Designing a minibinder for a Holdemanella GTP pyrophosphokinase

The site on this GTP pyrophosphokinase from Holdemanella posed a problem of mixed chemistry. Its strands offered backbone groups in need of hydrogen bonds, its helices and strands presented aliphatic side chains that favor burial, and charged and aromatic residues lay close by. A binder had to accommodate all of these at once. The structures and outcomes described here are model predictions, and experiments might show something different.

Target sequence: MTYKEFYGTDYDKFKKVLDSVLNTIHSSSLTCIQYTTSRIKSPESVLKKIGNDYALLHDIIGVRIICSFVDEIYEVKDWINSSFEVVQVRDYLRHPKPSGYRSLHVIIKVDGCRTSNSL

Starting binder sequence: NNSKSMSIKFPPKNRYEPKHVEKILKFLKGKKKRRFKRLLKLMRRLTKKYGKNDPRTRAVINKMSKILIPYYEATLQQ

Predicted starting complex, target first:
Amino acid sequence: MTYKEFYGTDYDKFKKVLDSVLNTIHSSSLTCIQYTTSRIKSPESVLKKIGNDYALLHDIIGVRIICSFVDEIYEVKDWINSSFEVVQVRDYLRHPKPSGYRSLHVIIKVDGCRTSNSL
Amino acid sequence: NNSKSMSIKFPPKNRYEPKHVEKILKFLKGKKKRRFKRLLKLMRRLTKKYGKNDPRTRAVINKMSKILIPYYEATLQQ
């Protein structure tokens, strides 16, 4: 199943939101970002996680920002907080999950889409 | 729902611990796998000798991070 078949007209909306966010990130003066990668969650991954109701997911639009060092991660996080409307921060770097999973997730609100990204 | 949210994620703090290295090495193939193994050994030697914040150690960590870009792309899909 293609992205367009699964998401319908929402696919173009998600792409526009993703492009807008990436342009904002790339216009930053942050030198600590080594690489930024992104995706719209595949239909297979959505179906595996929750079935057809992707409106319930916060990570349909995902961005990963690669920094080499933890202090750089927090520098970028502070920039995100000043540049976007942040609705949730999941700081598993300081508070690891019971599984040992350690990452920082920031959920931002962008008009027209819910997205999440991890590094 | 007339608002959208987006998740921004950062790499795991423990990305070079033994269990995570095992996952990385299962993903990497050929020349990239061999180069990553060499850099990992070098990173461990430099960390022991000069510490993790020394510019020589940090340079090796940066090279390792660049090799892992495809790995971080693949794990983002999940």
């Amino acid at each position: 199943m293609t992205y367009k078949e699964f998401y319908g007209t929402d696919y173009d909306k998600f792409k526009k939101v993703l492009d807008s966010v990436l342009n904002t990130i790339h216009s930053s003066s942050l030198t600590c970002i080594q690489y930024t990668t992104s995706r719209i969650k595949s239909p297979e991954s959505v179906l595996k996680k929750i079935g057809n109701d992707y409106a319930l997911l916060h990570d349909i639009i995902g961005v990963r920002i690669i920094c080499s060092f933890v202090d750089e991660i927090y520098e970028v996080k502070d920039w995100i907080n000043s540049s976007f409307e942040v609705v949730q921060v999941r700081d598993y770097l300081r508070h690891p999950k019971p599984s040992g999973y350690r990452s920082l997730h920031v959920i931002i609100k962008v008009d027209g889409c819910r997205t999440s990204n991890s590094l | 729902n007339n608002s959208k949210s987006m998740s921004i994620k950062f790499p795991p703090k423990n990305r070079y611990e033994p269990k995570h290295v095992e996952k990385i090495l299962k993903f990497l193939k050929g020349k990239k796998k061999r180069r990553f193994k060499r850099l990992l050994k070098l990173m461990r030697r430099l960390t022991k000798k000069y510490g993790k914040n020394d510019p020589r150690t940090r340079a090796v960590i940066n090279k390792m991070s660049k090799i892992l870009i495809p790995y971080y792309e693949a794990t983002l899909q999940q």

The starting binder paired its first strand with the target's strands and laid its third helix against the target's Tyr35, Ile66 and Phe69. Each candidate was made from, and compared with, the reference, meaning the best design up to that point. All mutations were in the binder.

The first candidate combined Glu73 to Asp with Gln77 to Asn and was a poorer predicted binder. Helical Glu73 had hydrogen-bonded to the target's Tyr35, while loop residue Gln77 had rested against the target's Arg39. Both replacements shortened the side chain, possibly costing reach, but the candidate could not be placed reliably enough to tell.

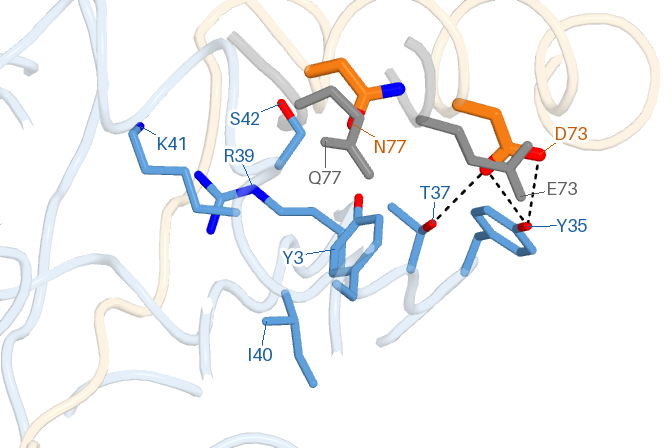
Glu73 to Asp and Gln77 to Asn near the target's Tyr35, Thr37 and Arg39, with old side chains gray, new ones orange and target residues blue. In every panel, a dashed line is a polar contact in that particular model; a bond that most other predictions lack is treated as absent in the text.

Lys4 to Tyr left predicted binding unchanged. This strand position kept its backbone hydrogen bond to the target's Val110, and the ring exchanged a contact with the target's Cys113 for Phe14, Val17 and Gly112. The new hydrophobic contacts brought no evident benefit, and Lys4 stayed.

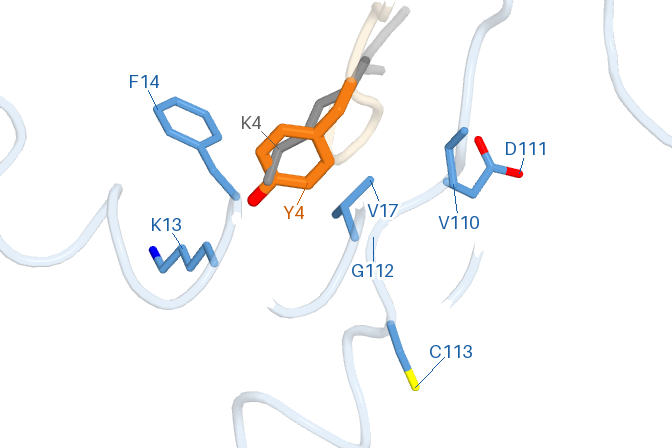
Lys4 to Tyr beside the target's Phe14, Val17 and Val110.

With Phe10 to Val and Arg58 to Val, predicted affinity decreased. Phe10, in the strand, had nestled among the target's Ile73, Val76, Ile80 and Leu104, and helical Arg58 had lain against the target's Phe69. Valine was plausibly too small for either role, although no dependable pose emerged and the effects could not be separated.

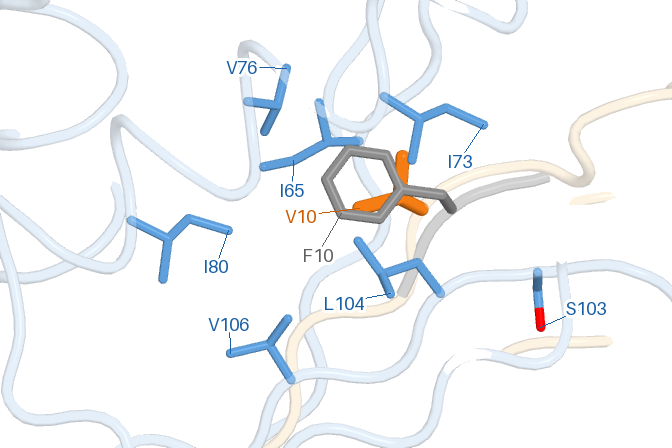
Phe10 to Val among the target's Ile73, Val76, Ile80 and Leu104.

Met6 to Ile, Pro12 to Tyr and Ser65 to Asp together were predicted to stabilize the complex. Ile6, whose branched side chain suits a strand, kept contact with the target's Val21, Ile61 and Ile108 and traded Val63 for Val17. Loop residue Pro12 had only grazed the target, whereas Tyr12 met its Phe69, Val70, Ile73 and Arg102 and, having the backbone NH that proline lacks, bonded to the Arg102 backbone. On the helix, Asp65 gained a hydrogen bond to the target's Ser68. The pose also shifted, and no single mutation could be credited. This candidate became the reference.

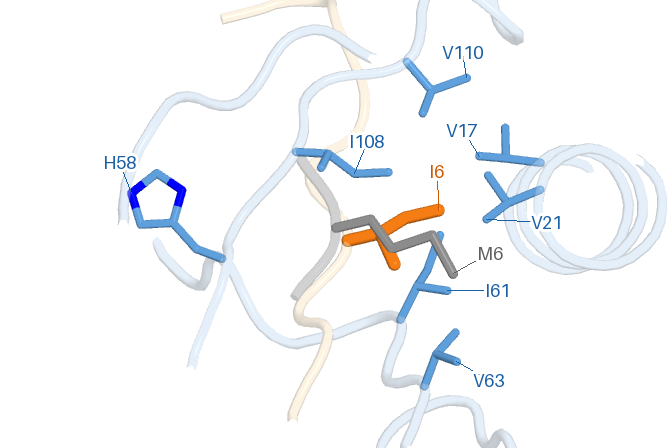
Met6 to Ile among the target's Val17, Val21, Ile61 and Ile108.

A candidate carrying Asn2 to Gly, Arg15 to Met and Arg58 to Ile was expected to be a much weaker binder. Loop residues Asn2 and Arg15 had made only glancing contacts, but Arg58 now formed a salt bridge with the target's Asp71 besides touching Phe69. Losing that charge pair was a reasonable suspect, though the lack of a trustworthy pose left it unconfirmed.

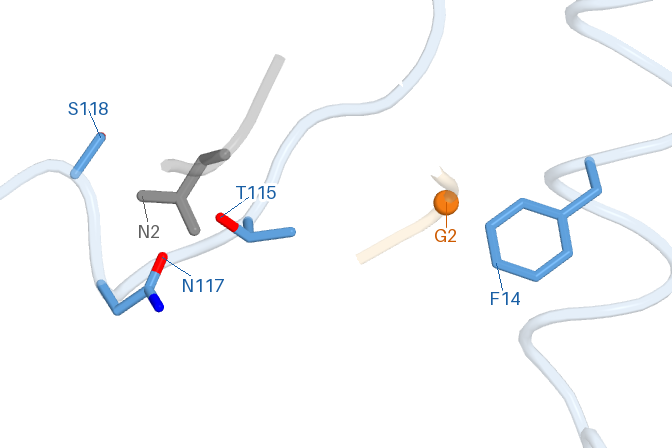
Asn2 to Gly near the target's Phe14, Thr115 and Asn117, with the candidate overlaid on the earlier pose.

Predicted affinity increased with Glu73 to Lys alone. Both side chains lay against the target's Tyr35, and elsewhere the binder's Tyr12 moved from the target's Phe69 to Leu93. These contacts did not explain the gain. A positive charge may have suited the nearby aromatic ring better, and Lys73 was carried forward.

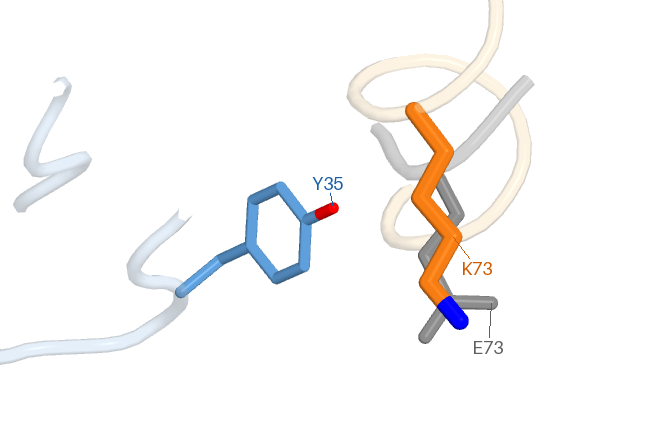
Glu73 to Lys next to the target's Tyr35.

Ser5 to Lys with Ile6 to Pro was predicted to destabilize the complex severely. Ser5 had touched the target's His58, and Ile6 had combined hydrophobic burial with backbone pairing to the target's Ile108. No reliable pose was found. Proline cannot donate a backbone hydrogen bond and fits poorly within a strand, making it the likelier cause, though Lys5 was not tested separately.

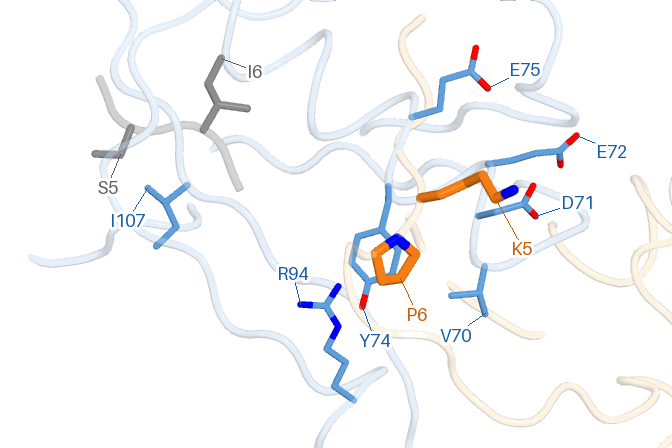
Ser5 to Lys and Ile6 to Pro, overlaid on the earlier pose, with the target's Val70, Asp71, Glu72 and Ile107 drawn.

Tyr12 to Trp and Asn62 to Arg gave a better predicted binder. Trp12 met the same target residues as tyrosine had: Val70, Ile73, Leu93 and Arg102. On the helix, Asn62 had scarcely reached the target, while the longer, positive Arg62 lay against its Phe69 and formed a salt bridge with Glu72. That pairing looked the more probable source of the gain, and both mutations entered the reference.

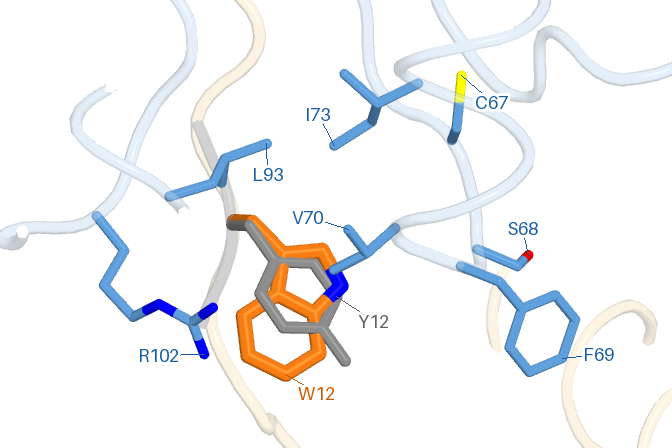
Tyr12 to Trp beside the target's Val70, Ile73, Leu93 and Arg102.

Predicted binding was essentially unchanged by Asn2 to Ser, Ser7 to Ile and Trp12 to Tyr. Ser2 only brushed the target. Ile7 kept the strand's backbone bonds and added contacts with the target's His105 and Ile107, while Tyr12 preserved the contacts of tryptophan. Small losses at the binder's Arg15 and Asp65 may have offset any gain, and the reference stood.

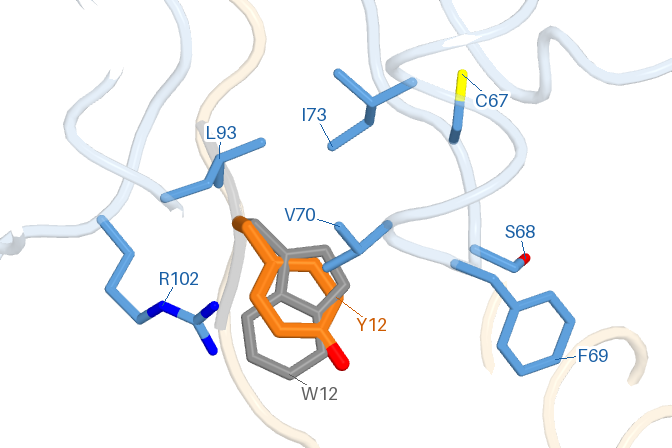
Trp12 to Tyr near the target's Val70, Ile73, Leu93 and Arg102.

The combination of Phe10 to Leu, Pro11 to Asp and Tyr72 to Phe sharply reduced predicted binding. Leu10 stayed in the hydrophobic pocket but lost the backbone bond to the target's Ser103. Asp11 left the target's Ile66 for a salt bridge with Arg64 and a hydrogen bond to Tyr101, and helical Phe72 lost contact with the target's Tyr35. The new polar bonds apparently could not make up for the altered packing, though the blame could not be divided.

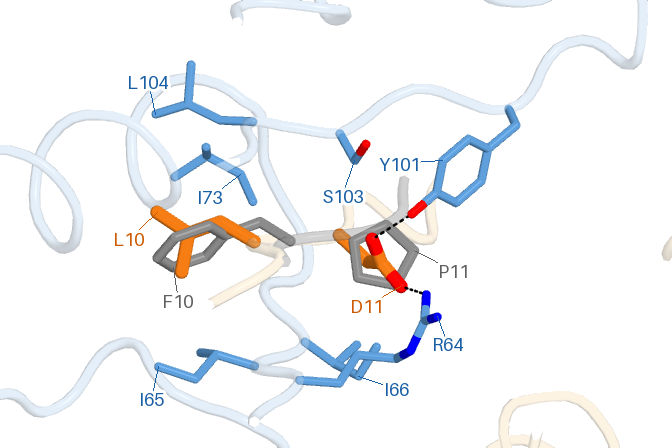
Phe10 to Leu and Pro11 to Asp with the target's Arg64, Ile66, Tyr101 and Leu104.

Ser7 to Asn, Phe10 to His and Lys66 to Gln produced a poorer predicted binder. His10 touched the target's Val70 and Ile73 but no longer Val76, Ile80 or Leu104, and its backbone paired with Arg102 instead of Leu104. The backbone partners of Asn7 moved too, suggesting that the strand had slipped in register, and the binder's Ile6 lost the target's Val17 and Val21. Helical Gln66 gained hydrogen bonds to the target's Gln34, seemingly too little compensation for the displaced hydrophobic anchors.

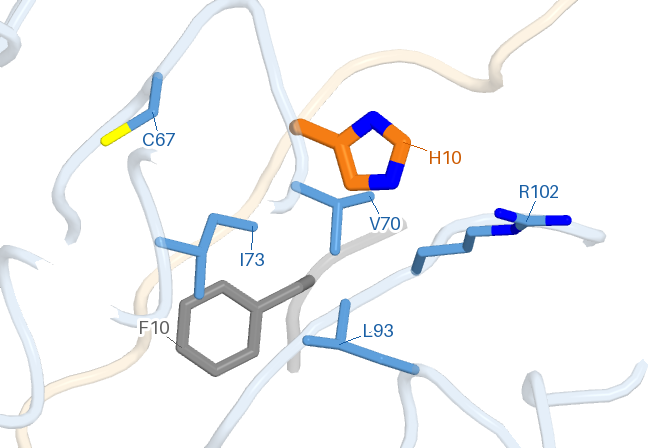
Phe10 to His near the target's Val70, Ile73 and Arg102, with the earlier binder overlaid on the new pose.

Trp12 to Tyr, this time alone, made no appreciable difference to predicted affinity. Tyrosine kept the contacts of tryptophan and also reached the target's Phe69. Either ring thus appeared adequate, which pointed to Arg62 as the useful half of the earlier pair. The reference kept Trp12.

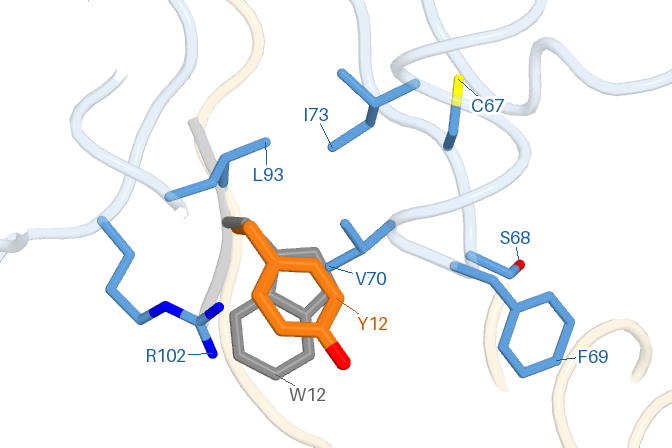
Trp12 to Tyr with the target's Phe69, Val70, Ile73 and Arg102.

With Lys9 to Leu and Arg62 to Lys, predicted binding stayed about level. Leu9 removed a positive charge near the target's Arg64 and kept the strand's backbone bonds to the target's Val63 and Ile65. Lys62 maintained the salt bridge with the target's Glu72. Relieving the apparent repulsion brought no visible advantage, and neither mutation was kept.

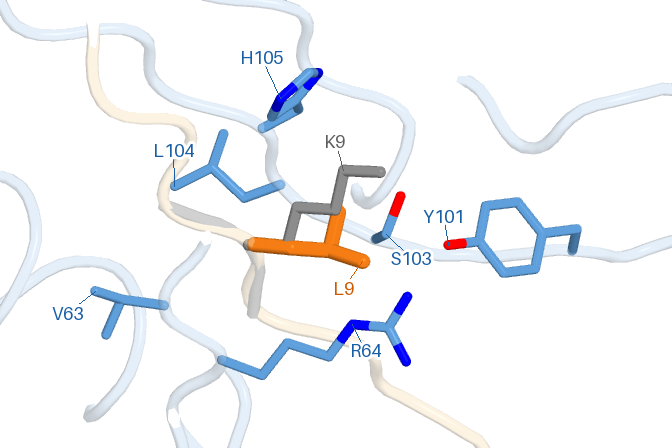
Lys9 to Leu beside the target's Val63, Arg64 and His105.

Lys4 to Trp, Ile8 to Leu and Leu76 to Met were together expected to give a weaker binder. The backbone partner of position 4 changed from the target's Val110 to Ile108, and that of position 8 from Val106 to Leu104, again suggesting a slipped strand. Leu8 entered the pocket that had held the binder's Phe10, and helical Met76 left the target's Arg64 and Ile66 for Tyr101. The lost alignment may have outweighed the new hydrophobic contacts, but its cause was not isolated.

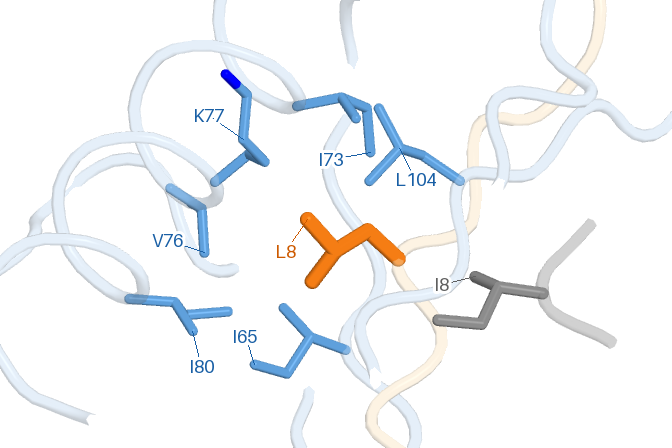
Ile8 to Leu among the target's Ile73, Val76, Ile80 and Leu104, with the earlier binder overlaid on the new pose.

Predicted binding was improved by Arg15 to Pro, Thr57 to Val and Leu76 to Tyr. Pro15 gave up arginine's hydrogen bonds to the backbone of the target's Cys67 and Ser68, while the binder's Trp12 gained one to Ser68. Position 57 had no steady target contact before or after, and Tyr76 met the target's Arg64 and Ile66 just as leucine had. The contacts offered no clear explanation, although a stiffer loop or a ring beside arginine might have helped. All three mutations joined the reference.

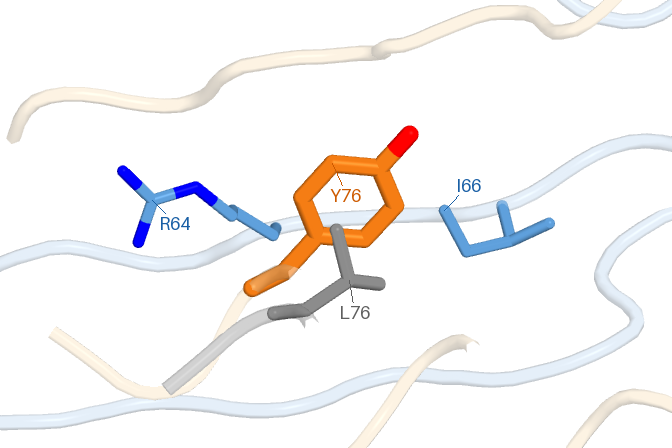
Leu76 to Tyr against the target's Arg64 and Ile66.

Ser5 to Ala, Ser7 to Val and Arg62 to Lys left predicted affinity about where it was. Ala5 lost a hydrogen bond to the target's His58, Val7 kept the backbone pairing of serine, and Lys62 again bridged to the target's Glu72. These positions seemed to tolerate conservative changes, and the reference was retained.

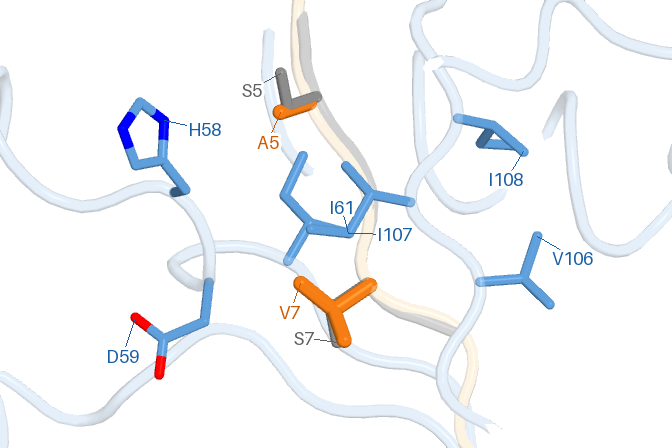
Ser5 to Ala and Ser7 to Val near the target's His58, Asp59 and Ile61.

Pro11 to Asn, on its own, was predicted to destabilize the complex. Asparagine gained hydrogen bonds to the target's Arg64, Tyr101 and Ile65 but lost proline's contact with Ile66. The binder's Phe10 and Tyr76 also lost backbone bonds to the target's Ser103 and Arg64, respectively. As with the aspartate candidate, the result suggested that proline's shape and nonpolar surface mattered more here than added polar bonds.

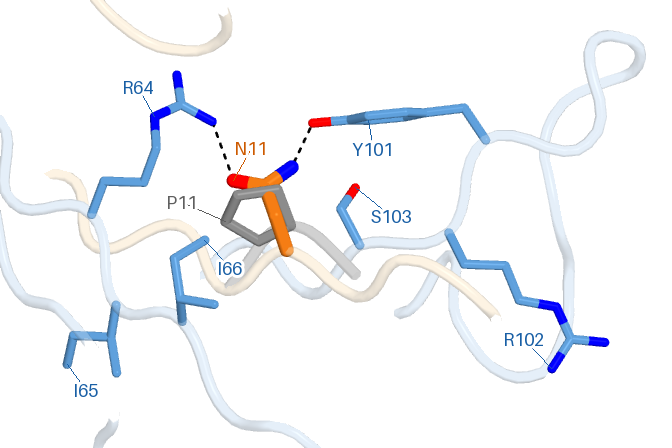
Pro11 to Asn beside the target's Arg64, Ile66 and Tyr101.

The best design overall was the reference that carried Ile6, Trp12, Pro15, Val57, Arg62, Asp65, Lys73 and Tyr76. It was a far better predicted binder than the start, with a confidently modelled interface.

Final binder sequence: NNSKSISIKFPWKNPYEPKHVEKILKFLKGKKKRRFKRLLKLMRRLTKKYGKNDPRVRAVIRKMDKILIPYYKATYQQ

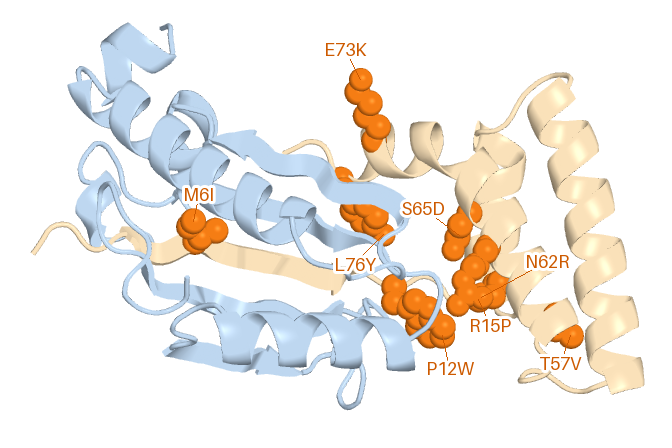
The final complex, with the target pale blue, the binder pale orange and side chains that differ from the start shown as orange spheres.

The predictions favored a binder strand that paired in register with target strands on both sides, with hydrophobic Ile6, Ile8 and Phe10 facing the target's aliphatic residues. They favored Pro11 against the target's Ile66, followed by tyrosine or tryptophan at position 12 against the target's Val70, Ile73 and Arg102. On the helix, the preferred pattern was Arg58 and an arginine or lysine at 62, flanking the target's Phe69 and pairing with its Asp71 and Glu72. Lysine was preferred to glutamate at 73, and the best design placed Asp65 by the target's Ser68, Tyr72 by its Tyr35 and Tyr76 by its Arg64.

The predictions argued against a polar replacement for Pro11 and, less directly because other mutations came with them, against proline at position 6, smaller or more polar residues at 10, and loss of the charge at 58. Extra contacts at positions 4, 7 and 9 brought no predicted gain, and candidates whose strand slipped out of register fared worse despite the new contacts they made.